The target was a barstar (barnase inhibitor) domain-containing protein from Ruminococcus.

Target sequence: MSVTLGIYKGKDYNSGEFVNDVPVSFQRVWNKVWNQALKECKIQIFVDCHYFSIKQIPKVLEELDRIYEWVQINGSEDTEYVLWRIHEQLKPFLIQFYKEHKYEDYWFDLG

Starting nanobody, numbered sequentially along the chain: DVQLVESGGGLVQPGGSLRLSCAASESIAGIFALAWYRQGPGEQRELVAVIFSSGNAYYADSVKGRFTISRDNAKNMVYLLMSNLRPEDTAVYYCNRGEFGPWGQGTQVTVSS

Modelled complex:
Amino acid sequence: MSVTLGIYKGKDYNSGEFVNDVPVSFQRVWNKVWNQALKECKIQIFVDCHYFSIKQIPKVLEELDRIYEWVQINGSEDTEYVLWRIHEQLKPFLIQFYKEHKYEDYWFDLG
Amino acid sequence: DVQLVESGGGLVQPGGSLRLSCAASESIAGIFALAWYRQGPGEQRELVAVIFSSGNAYYADSVKGRFTISRDNAKNMVYLLMSNLRPEDTAVYYCNRGEFGPWGQGTQVTVSS
């Protein structure tokens, strides 16, 4: 079971057309490490069961940086996995997607 | 970019074993993460296992305890030892550094009674 970021094109989540999924984490690592990081870093947007618009990606990138830094100190045996997911996959994807689509209507569903 | 070529797939009965190989065109010693992915019929490609330069490895829940990823930096090889294979393990298996970038042809694993 994995946590993914669903991508929808449209003016809001309810009217949007599904485009693609981007993998975020194995569920067990999400439950063990990400959830603690989200809580302790007081993450507001990049949280489970939450939707955000493409306009929020710059804030999501800032949140991912805070998670990254927290995990470097506190991630224990899962540190390398979470850092790899953020730095080598999720952030590069979001940066490029924002550059290409920031004037279009997109929504993201973390689940 | 490093080229990664998958091999070792085949037809196997449930409960059987296979070892997949991933040959790299360049040294892998400096590569932080190397991974096996799979894509079953009509499914999205999914991460099966990843191994880091430290030697630490992570597995999808569906394969944990049955599959072992390893890397041999001297031979520029990454392996996936698959044991106790099940029909749901049937897929094309790919070796890569992450979700992005070019994918090879993969190697087919078919688990059939």
């Amino acid at each position: 079971m994995s946590v993914t970021l669903g991508i929808y094109k449209g003016k809001d989540y309810n009217s949007g057309e599904f485009v693609n999924d981007v993998p975020v984490s194995f569920q067990r690592v999400w439950n063990k490490v990400w959830n603690q990081a989200l809580k302790e870093c007081k993450i507001q947007i990049f949280v489970d069961c939450h939707y955000f618009s493409i306009k929020q990606i710059p804030k999501v990138l800032e949140e991912l940086d805070r998670i990254y830094e927290w995990v470097q100190i506190n991630g224990s045996e899962d540190t390398e996995y979470v850092l790899w997911r953020i730095h080598e996959q999720l952030k590069p994807f979001l940066i490029q997607f924002y550059k290409e689509h920031k004037y279009e209507d997109y929504w993201f569903d973390l689940g | 970019d490093v080229q990664l070529v998958e091999s070792g797939g085949g037809l196997v009965q449930p409960g059987g074993s296979l070892r997949l190989s991933c040959a790299a065109s360049e040294s892998i010693a400096g590569i932080f993460a190397l991974a096996w992915y799979r894509q079953g019929p009509g499914e999205q490609r999914e991460l099966v296992a990843v191994i880091f330069s430290s030697g630490n490895a992570y597995y999808a829940d569906s394969v944990k305890g049955r599959f072992t990823i390893s890397r041999d930096n001297a031979k520029n090889m990454v392996y996936l030892l698959m044991s106790n294979l099940r029909p749901e393990d049937t897929a094309v298996y790919y070796c890569n550094r992450g979700e992005f970038g070019p994918w090879g042809q993969g190697t087919q694993v078919t688990v059939s009674s």

All structures here are computed, so read every effect on binding as a prediction rather than a measurement.

## Candidate 1: Tyr58Asn/Gly98Asn

The binder's Tyr58, in CDR2, lay against target Asp78 and Tyr81 and hydrogen-bonded to Asp78 and the Glu77 backbone. Gly98, in CDR3, only grazed target Trp84 and Gln89.

This form was predicted to perform better than the starting design and became the baseline. Asn58 still bonded to Asp78 and touched Tyr81, while Asn98 settled against Gln89, although binder Glu99 lost its backbone bond there. Small polar side chains may suit both spots, but neither change was tested alone.

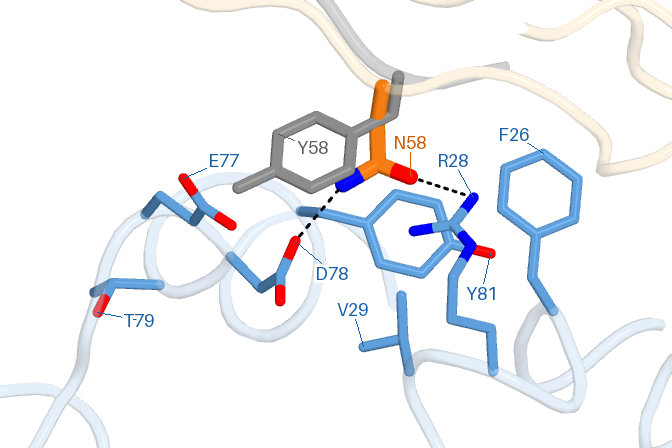
Tyr58Asn beside Asp78 and Tyr81, with the old side chain gray, the new one orange and target residues blue. Here and below, any dashes link polar atoms that lie close in one sampled model; the discussion ignores those that don't recur across predictions.

## Candidate 2: Ala33Ser/Phe52Gln

Ala33, in CDR1, rested on target Trp84. Phe52, in CDR2, sat against target Glu80, Tyr81 and Trp84.

The computed verdict was a large loss, and the nanobody could not be placed reliably. Both changes put polar groups against an aromatic patch, which probably favors nonpolar partners.

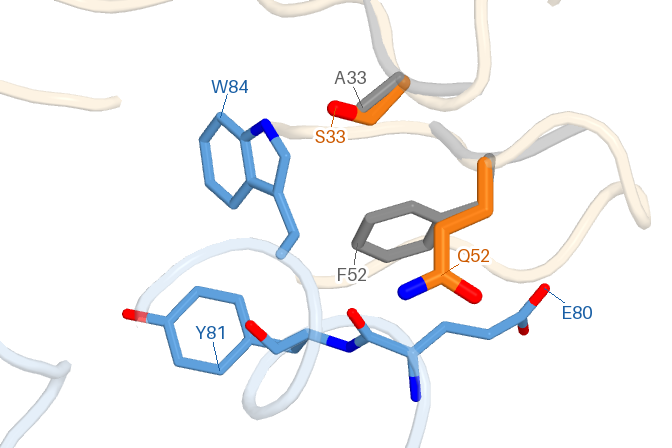
Ala33Ser/Phe52Gln laid onto the earlier pose, near target Glu80, Tyr81 and Trp84.

## Candidate 3: Phe32Lys

The CDR1 residue Phe32 leaned on target Glu80 and Trp84.

With Phe32Lys, predicted binding appeared unaffected, and the baseline stayed. The lysine found no lasting partner, and binder Arg97 lost its backbone bond to Trp84. Apparently neither that bond nor the ring was essential.

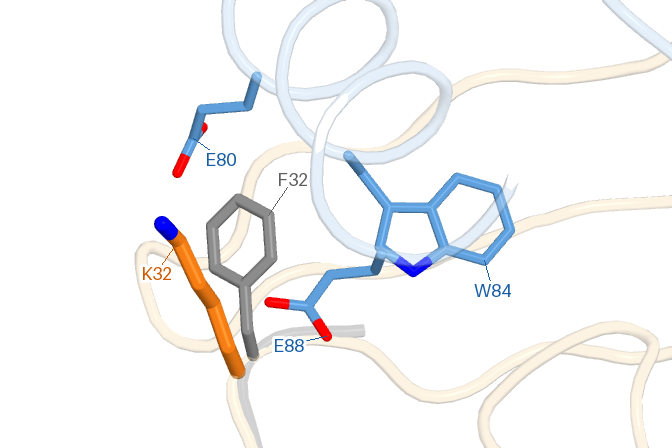
Phe32Lys with target Glu80, Trp84 and Glu88.

## Candidate 4: Ala33Trp/Asn98Thr

Ala33 touched target Trp84, and Asn98 touched target Gln89.

The verdict on this pair was reduced binding in the model. Trp33 still met Trp84, but Thr98 made no consistent contact and binder Phe32 came off the target. The bulky indole may have crowded its neighbor, though the threonine could also be responsible.

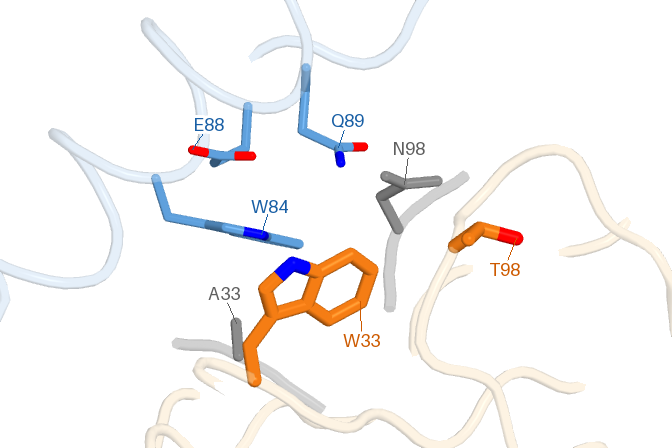
Ala33Trp/Asn98Thr with target Trp84, Glu88 and Gln89.

## Candidate 5: Arg97Ile

Arg97, in CDR3, hydrogen-bonded to target Trp84 through its backbone.

The variant was expected to leave the binder just as able to bind, and it was not kept. Ile97 only brushed Trp84 and Gln89, suggesting that the arginine's charge contributed little.

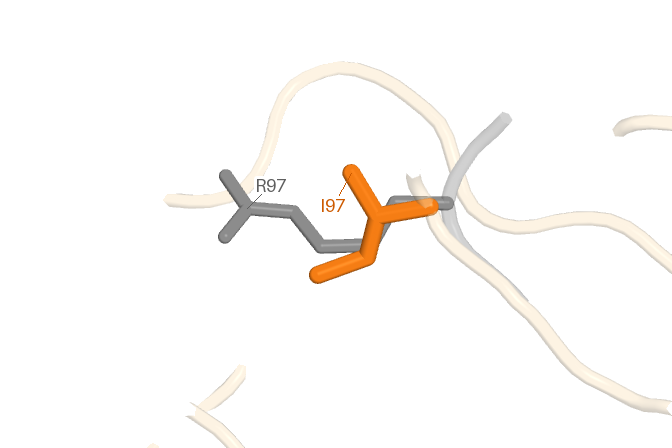
Arg97Ile, with no target residue close enough to draw.

## Candidate 6: Phe32Ile/Asn98Ile

Phe32 contacted target Glu80 and Trp84, while Asn98 lay on target Gln89.

This form was predicted to perform far worse than the baseline. Ile32 had no stable contact, and Ile98 hardly reached Gln89. Since Phe32Lys had been tolerated, suspicion falls on position 98, where a branched hydrocarbon may suit the loop or polar Gln89 poorly.

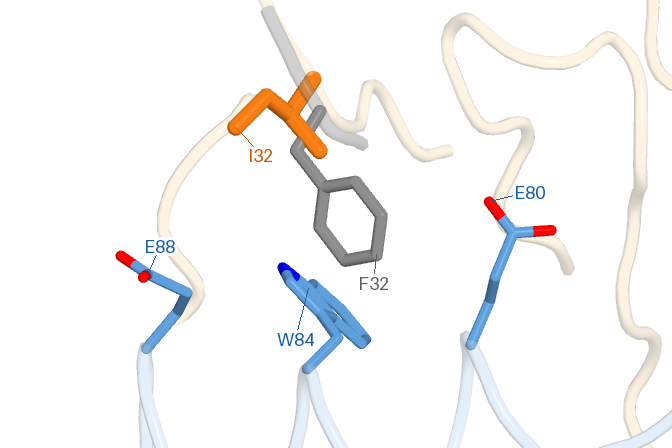
Phe32Ile with target Glu80, Trp84 and Glu88.

## Candidate 7: Phe52Leu/Asn98Arg

Phe52 spanned target Glu80, Tyr81 and Trp84, and Asn98 met target Gln89.

The pair came out as a large predicted loss. Leu52 no longer reached Tyr81, and Arg98 only skimmed Gln89. New CDR3 backbone bonds to Gln89 did not compensate. Losing either the flat ring or the compact amide could explain it.

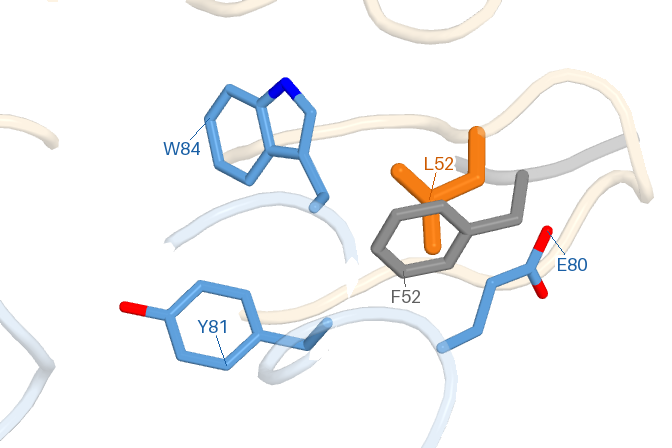
Phe52Leu with target Glu80, Tyr81 and Trp84.

## Candidate 8: Val50Met/Phe52Tyr

Val50, in CDR2, nestled against target Tyr81 and Trp84, which Phe52 also touched along with Glu80.

With these changes, modelled binding appeared greatly diminished, and no trustworthy arrangement emerged. Both side chains grew, perhaps overfilling a snug site.

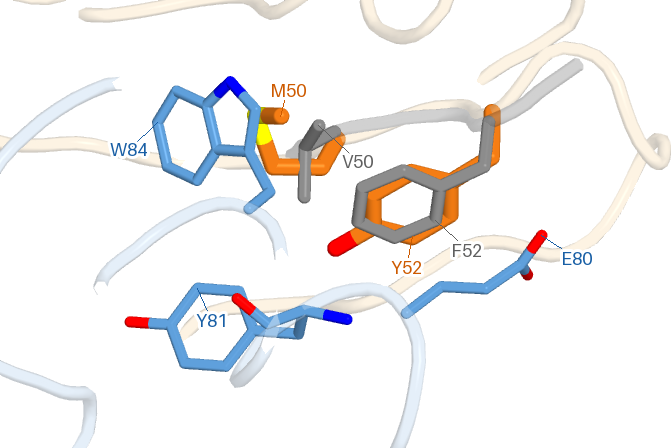
Val50Met/Phe52Tyr with target Glu80, Tyr81 and Trp84.

## Candidate 9: Tyr59Arg/Glu99Asp

The backbone of Tyr59, in CDR2, bonded to target Arg28. Glu99 touched target Pro23 and formed a salt bridge with Arg85.

The computed verdict was unchanged binding, so the baseline stood. Asp99 kept both contacts and added packing and a backbone bond at Gln89, while Arg59 lost its bond to Arg28. A gain at 99 may have offset the cost of bringing two positive charges together.

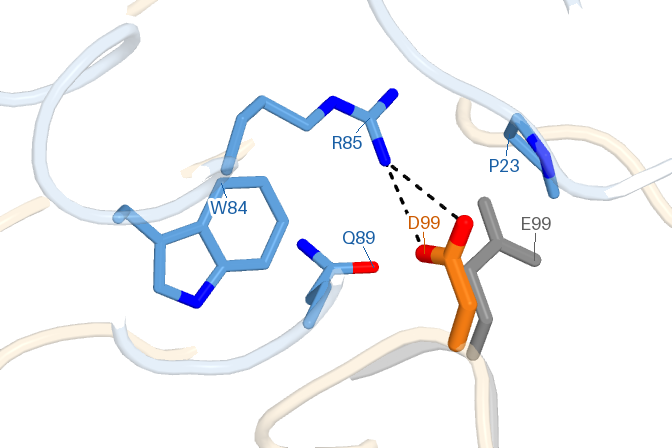
Glu99Asp with target Pro23, Arg85 and Gln89.

## Candidate 10: Phe32Asn/Glu99Asp

Phe32 lay on target Glu80 and Trp84, while Glu99 engaged target Pro23 and Arg85.

This variant was predicted to be better able to bind and became the baseline. Asn32 had no regular partner. Asp99 held the Arg85 salt bridge while touching and hydrogen-bonding to Gln89. The shorter acid plausibly fits between those residues better, although its effect was not isolated.

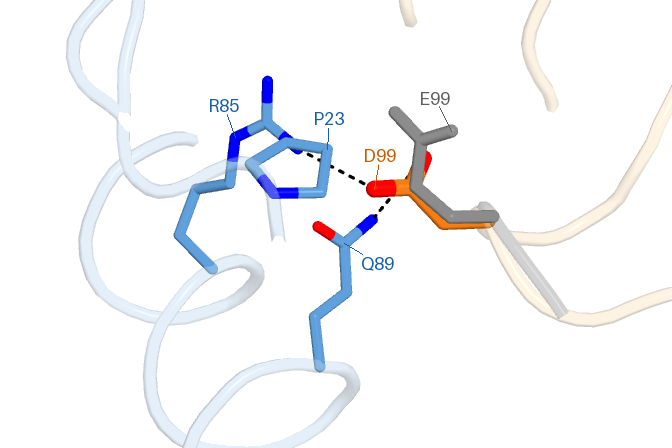
Glu99Asp with target Pro23, Arg85 and Gln89.

## Candidate 11: Phe52His/Arg97Thr

Phe52 covered target Glu80, Tyr81 and Trp84. By now, Arg97 only grazed Trp84.

This form was predicted to perform on a par with the baseline and was set aside. His52 retained Glu80 and Trp84 but not Tyr81, and the Thr97 backbone bonded to Gln89. Binder Asn32 gained a bond to target Glu88, while binder Asp61 lost its salt bridge to Arg28. A flat ring of similar size may be an adequate substitute at 52.

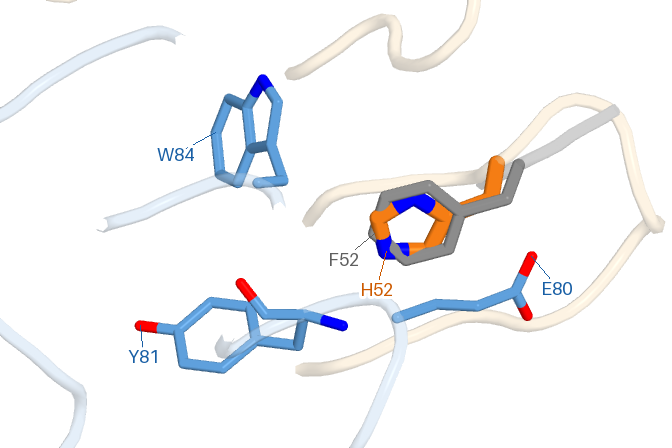
Phe52His with target Glu80, Tyr81 and Trp84.

## Candidate 12: Tyr59Asp/Asp99Asn

Tyr59 made a backbone bond to target Arg28. Asp99 paired with target Arg85 and bonded to Gln89.

The computed result was a loss. Asp59 added a salt bridge to Arg28, though binder Asn58 lost a bond to that arginine, and Asn99 merely brushed Gln89. Because asparagine is nearly aspartate's shape, the missing charge opposite Arg85 is a likely cause.

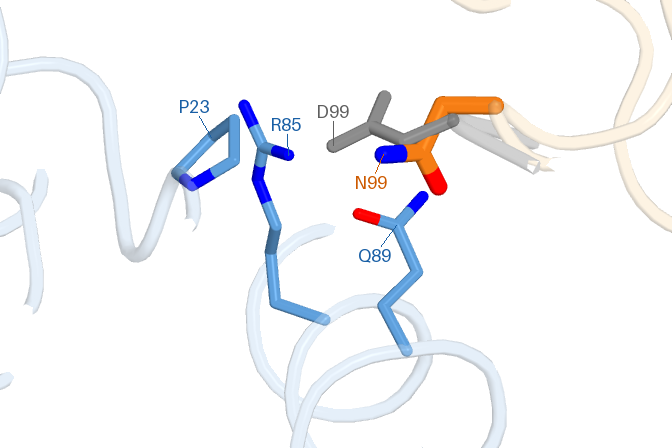
Asp99Asn with target Pro23, Arg85 and Gln89.

## Candidate 13: Phe52Glu/Asp99Asn

Phe52 rested on target Glu80, Tyr81 and Trp84, and Asp99 held target Arg85 and Gln89.

With this pair, predicted binding appeared sharply diminished, and the binder's position was uncertain. Beyond neutralizing position 99, it replaced a ring with an acid that Glu80 would probably repel.

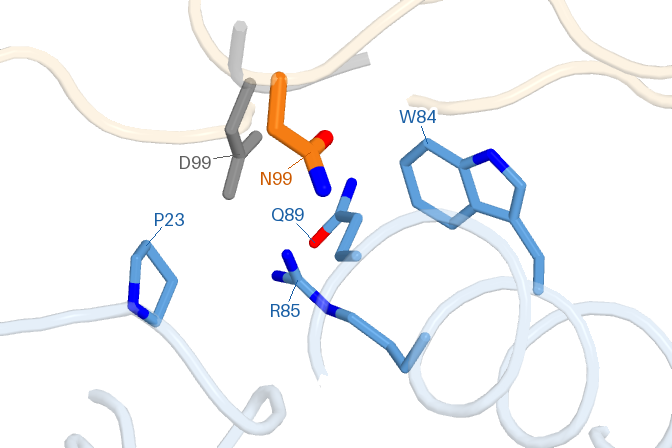
Asp99Asn laid onto the earlier pose, near target Pro23, Arg85 and Gln89.

## Candidate 14: Val50Tyr/Phe52Trp

Val50 and Phe52 shared target Tyr81 and Trp84, with Phe52 also touching Glu80.

The verdict was much reduced binding in the model, with no dependable complex. As in candidate 8, enlarging both residues probably demanded more room than the patch offers.

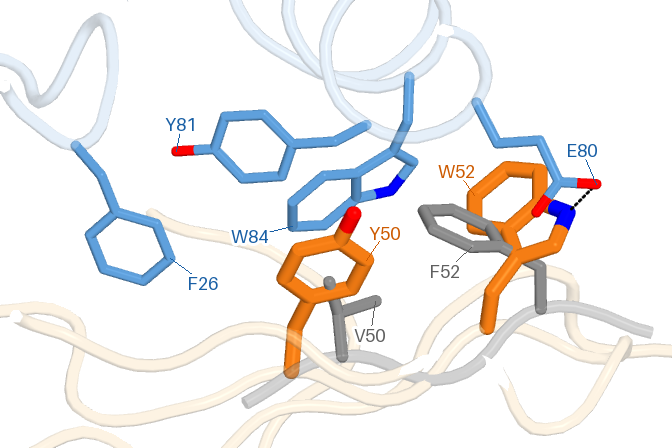
Val50Tyr/Phe52Trp with target Phe26, Glu80, Tyr81 and Trp84.

## Candidate 15: Phe52Tyr/Tyr59Trp

Phe52 met target Glu80, Tyr81 and Trp84, while the Tyr59 backbone held target Arg28.

The variant was expected to leave the binder less able to bind. Tyr52 preserved the packing and added a bond to the Tyr81 backbone. However, Trp59 lost its Arg28 bond, and binder Asn58 let go of target Phe26 and Arg28. Disruption around 58 and 59 may have outweighed the new bond.

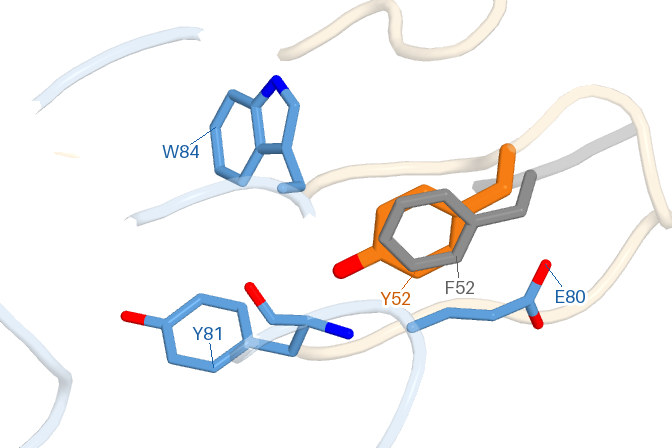
Phe52Tyr with target Glu80, Tyr81 and Trp84.

## Candidate 16: Val50Leu/Tyr59Ile

Val50 touched target Tyr81 and Trp84, and Tyr59 bonded to target Arg28.

This form was predicted to perform worse than the baseline. Leu50 kept valine's partners, but binder Leu47 lost Trp84. Ile59 hardly touched Arg28, and binder Asn58 again released Phe26 and Arg28. Either change may have nudged this face out of alignment.

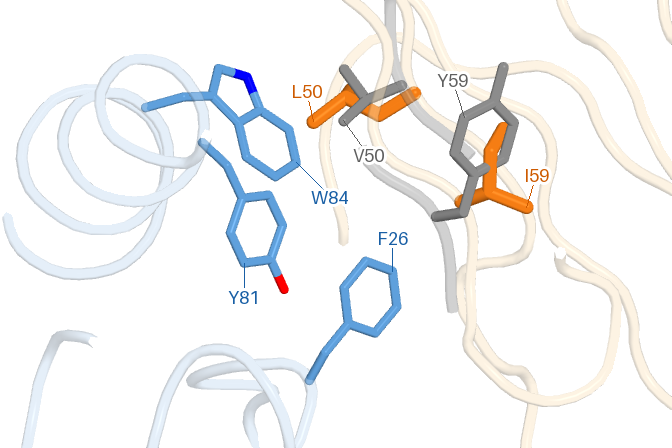
Val50Leu/Tyr59Ile with target Phe26, Tyr81 and Trp84.

## Candidate 17: Val50Tyr/Phe100Asn

Val50 sat on target Tyr81 and Trp84. Phe100, in CDR3, lay against target Gln89.

The modelled outcome was a large loss. Tyr50 reached target Phe26 as well, but binder Asn58 lost Phe26 and Tyr81, and Asn100 touched Phe93 instead of Gln89. Crowding at 50 would fit the earlier results, though removing the CDR3 ring may also have mattered.

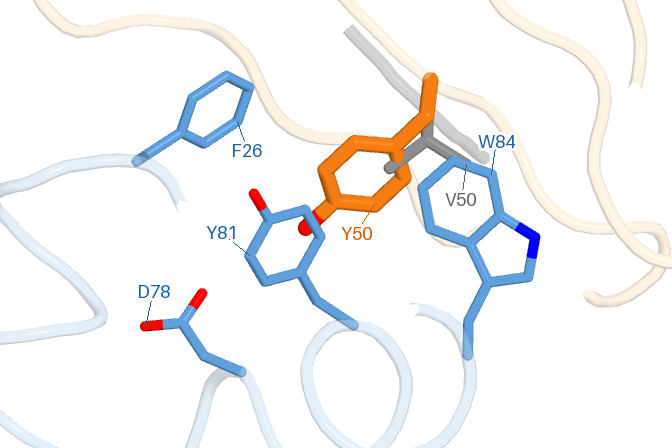
Val50Tyr with target Phe26, Asp78, Tyr81 and Trp84.

## Candidate 18: Leu34Ile

Leu34, in CDR1, had no persistent contact with the target.

With Leu34Ile, predicted binding appeared enhanced, and the change was kept. Ile34 also stayed off the target, but binder Asn32 bonded to target Glu88 and binder Phe100 reached target Val22. Both contacts had also appeared in candidates that were not kept, so they do not explain the gain alone. An indirect effect on loop shape is possible.

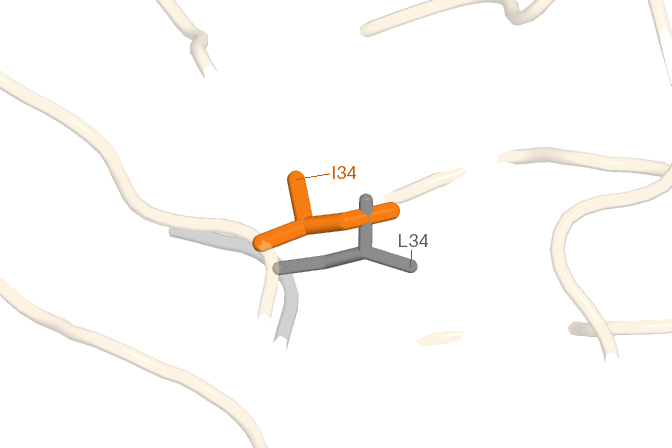
Leu34Ile, with no target residue close enough to draw.

## The final design and what the target wants

The best design overall carried Phe32Asn/Leu34Ile/Tyr58Asn/Gly98Asn/Glu99Asp. It was predicted to bind far better than the start, with a confidently modelled interface.

Final sequence: DVQLVESGGGLVQPGGSLRLSCAASESIAGINAIAWYRQGPGEQRELVAVIFSSGNANYADSVKGRFTISRDNAKNMVYLLMSNLRPEDTAVYYCNRNDFGPWGQGTQVTVSS

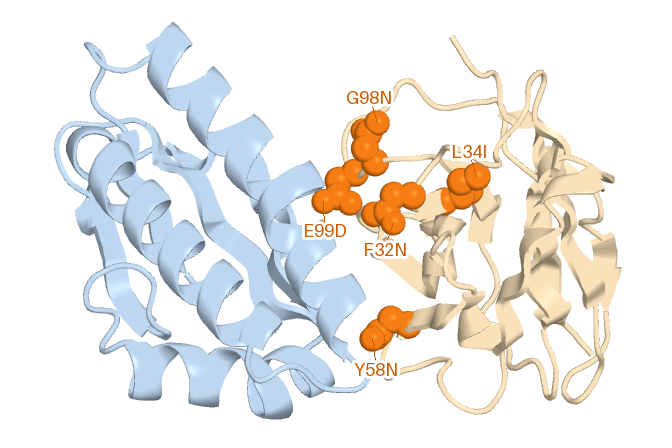
The final complex, with the target pale blue, the binder pale orange and the changed side chains as orange spheres.

The predictions favor a close, largely nonpolar fit over target Phe26, Tyr81 and Trp84, supplied by binder Ala33, Leu47, Val50, Phe52 and Ala60. Positions 33 and 50 seem best kept small, and 52 seems to want a modest flat ring, phenylalanine or possibly histidine.

Polar contacts surround that patch. Binder Ser54 and Asn56 bond to target Glu80, Asn58 to Asp78 and Arg28, and Asn32 to Glu88, while Asp61 and the Tyr59 backbone also hold Arg28. In CDR3, the models favor asparagine at 98 and a short acid at 99 facing target Arg85 and Gln89, with Phe100 against Val22 and Phe93. Position 97 looks tolerant, and isoleucine is preferred to leucine at 34, away from the interface.

The predictions argue against extra bulk at 33 or 50, a non-aromatic residue at 52, replacing Asn98 and removing the charge at 99. Those warnings come from paired changes, so each is an inference about its position.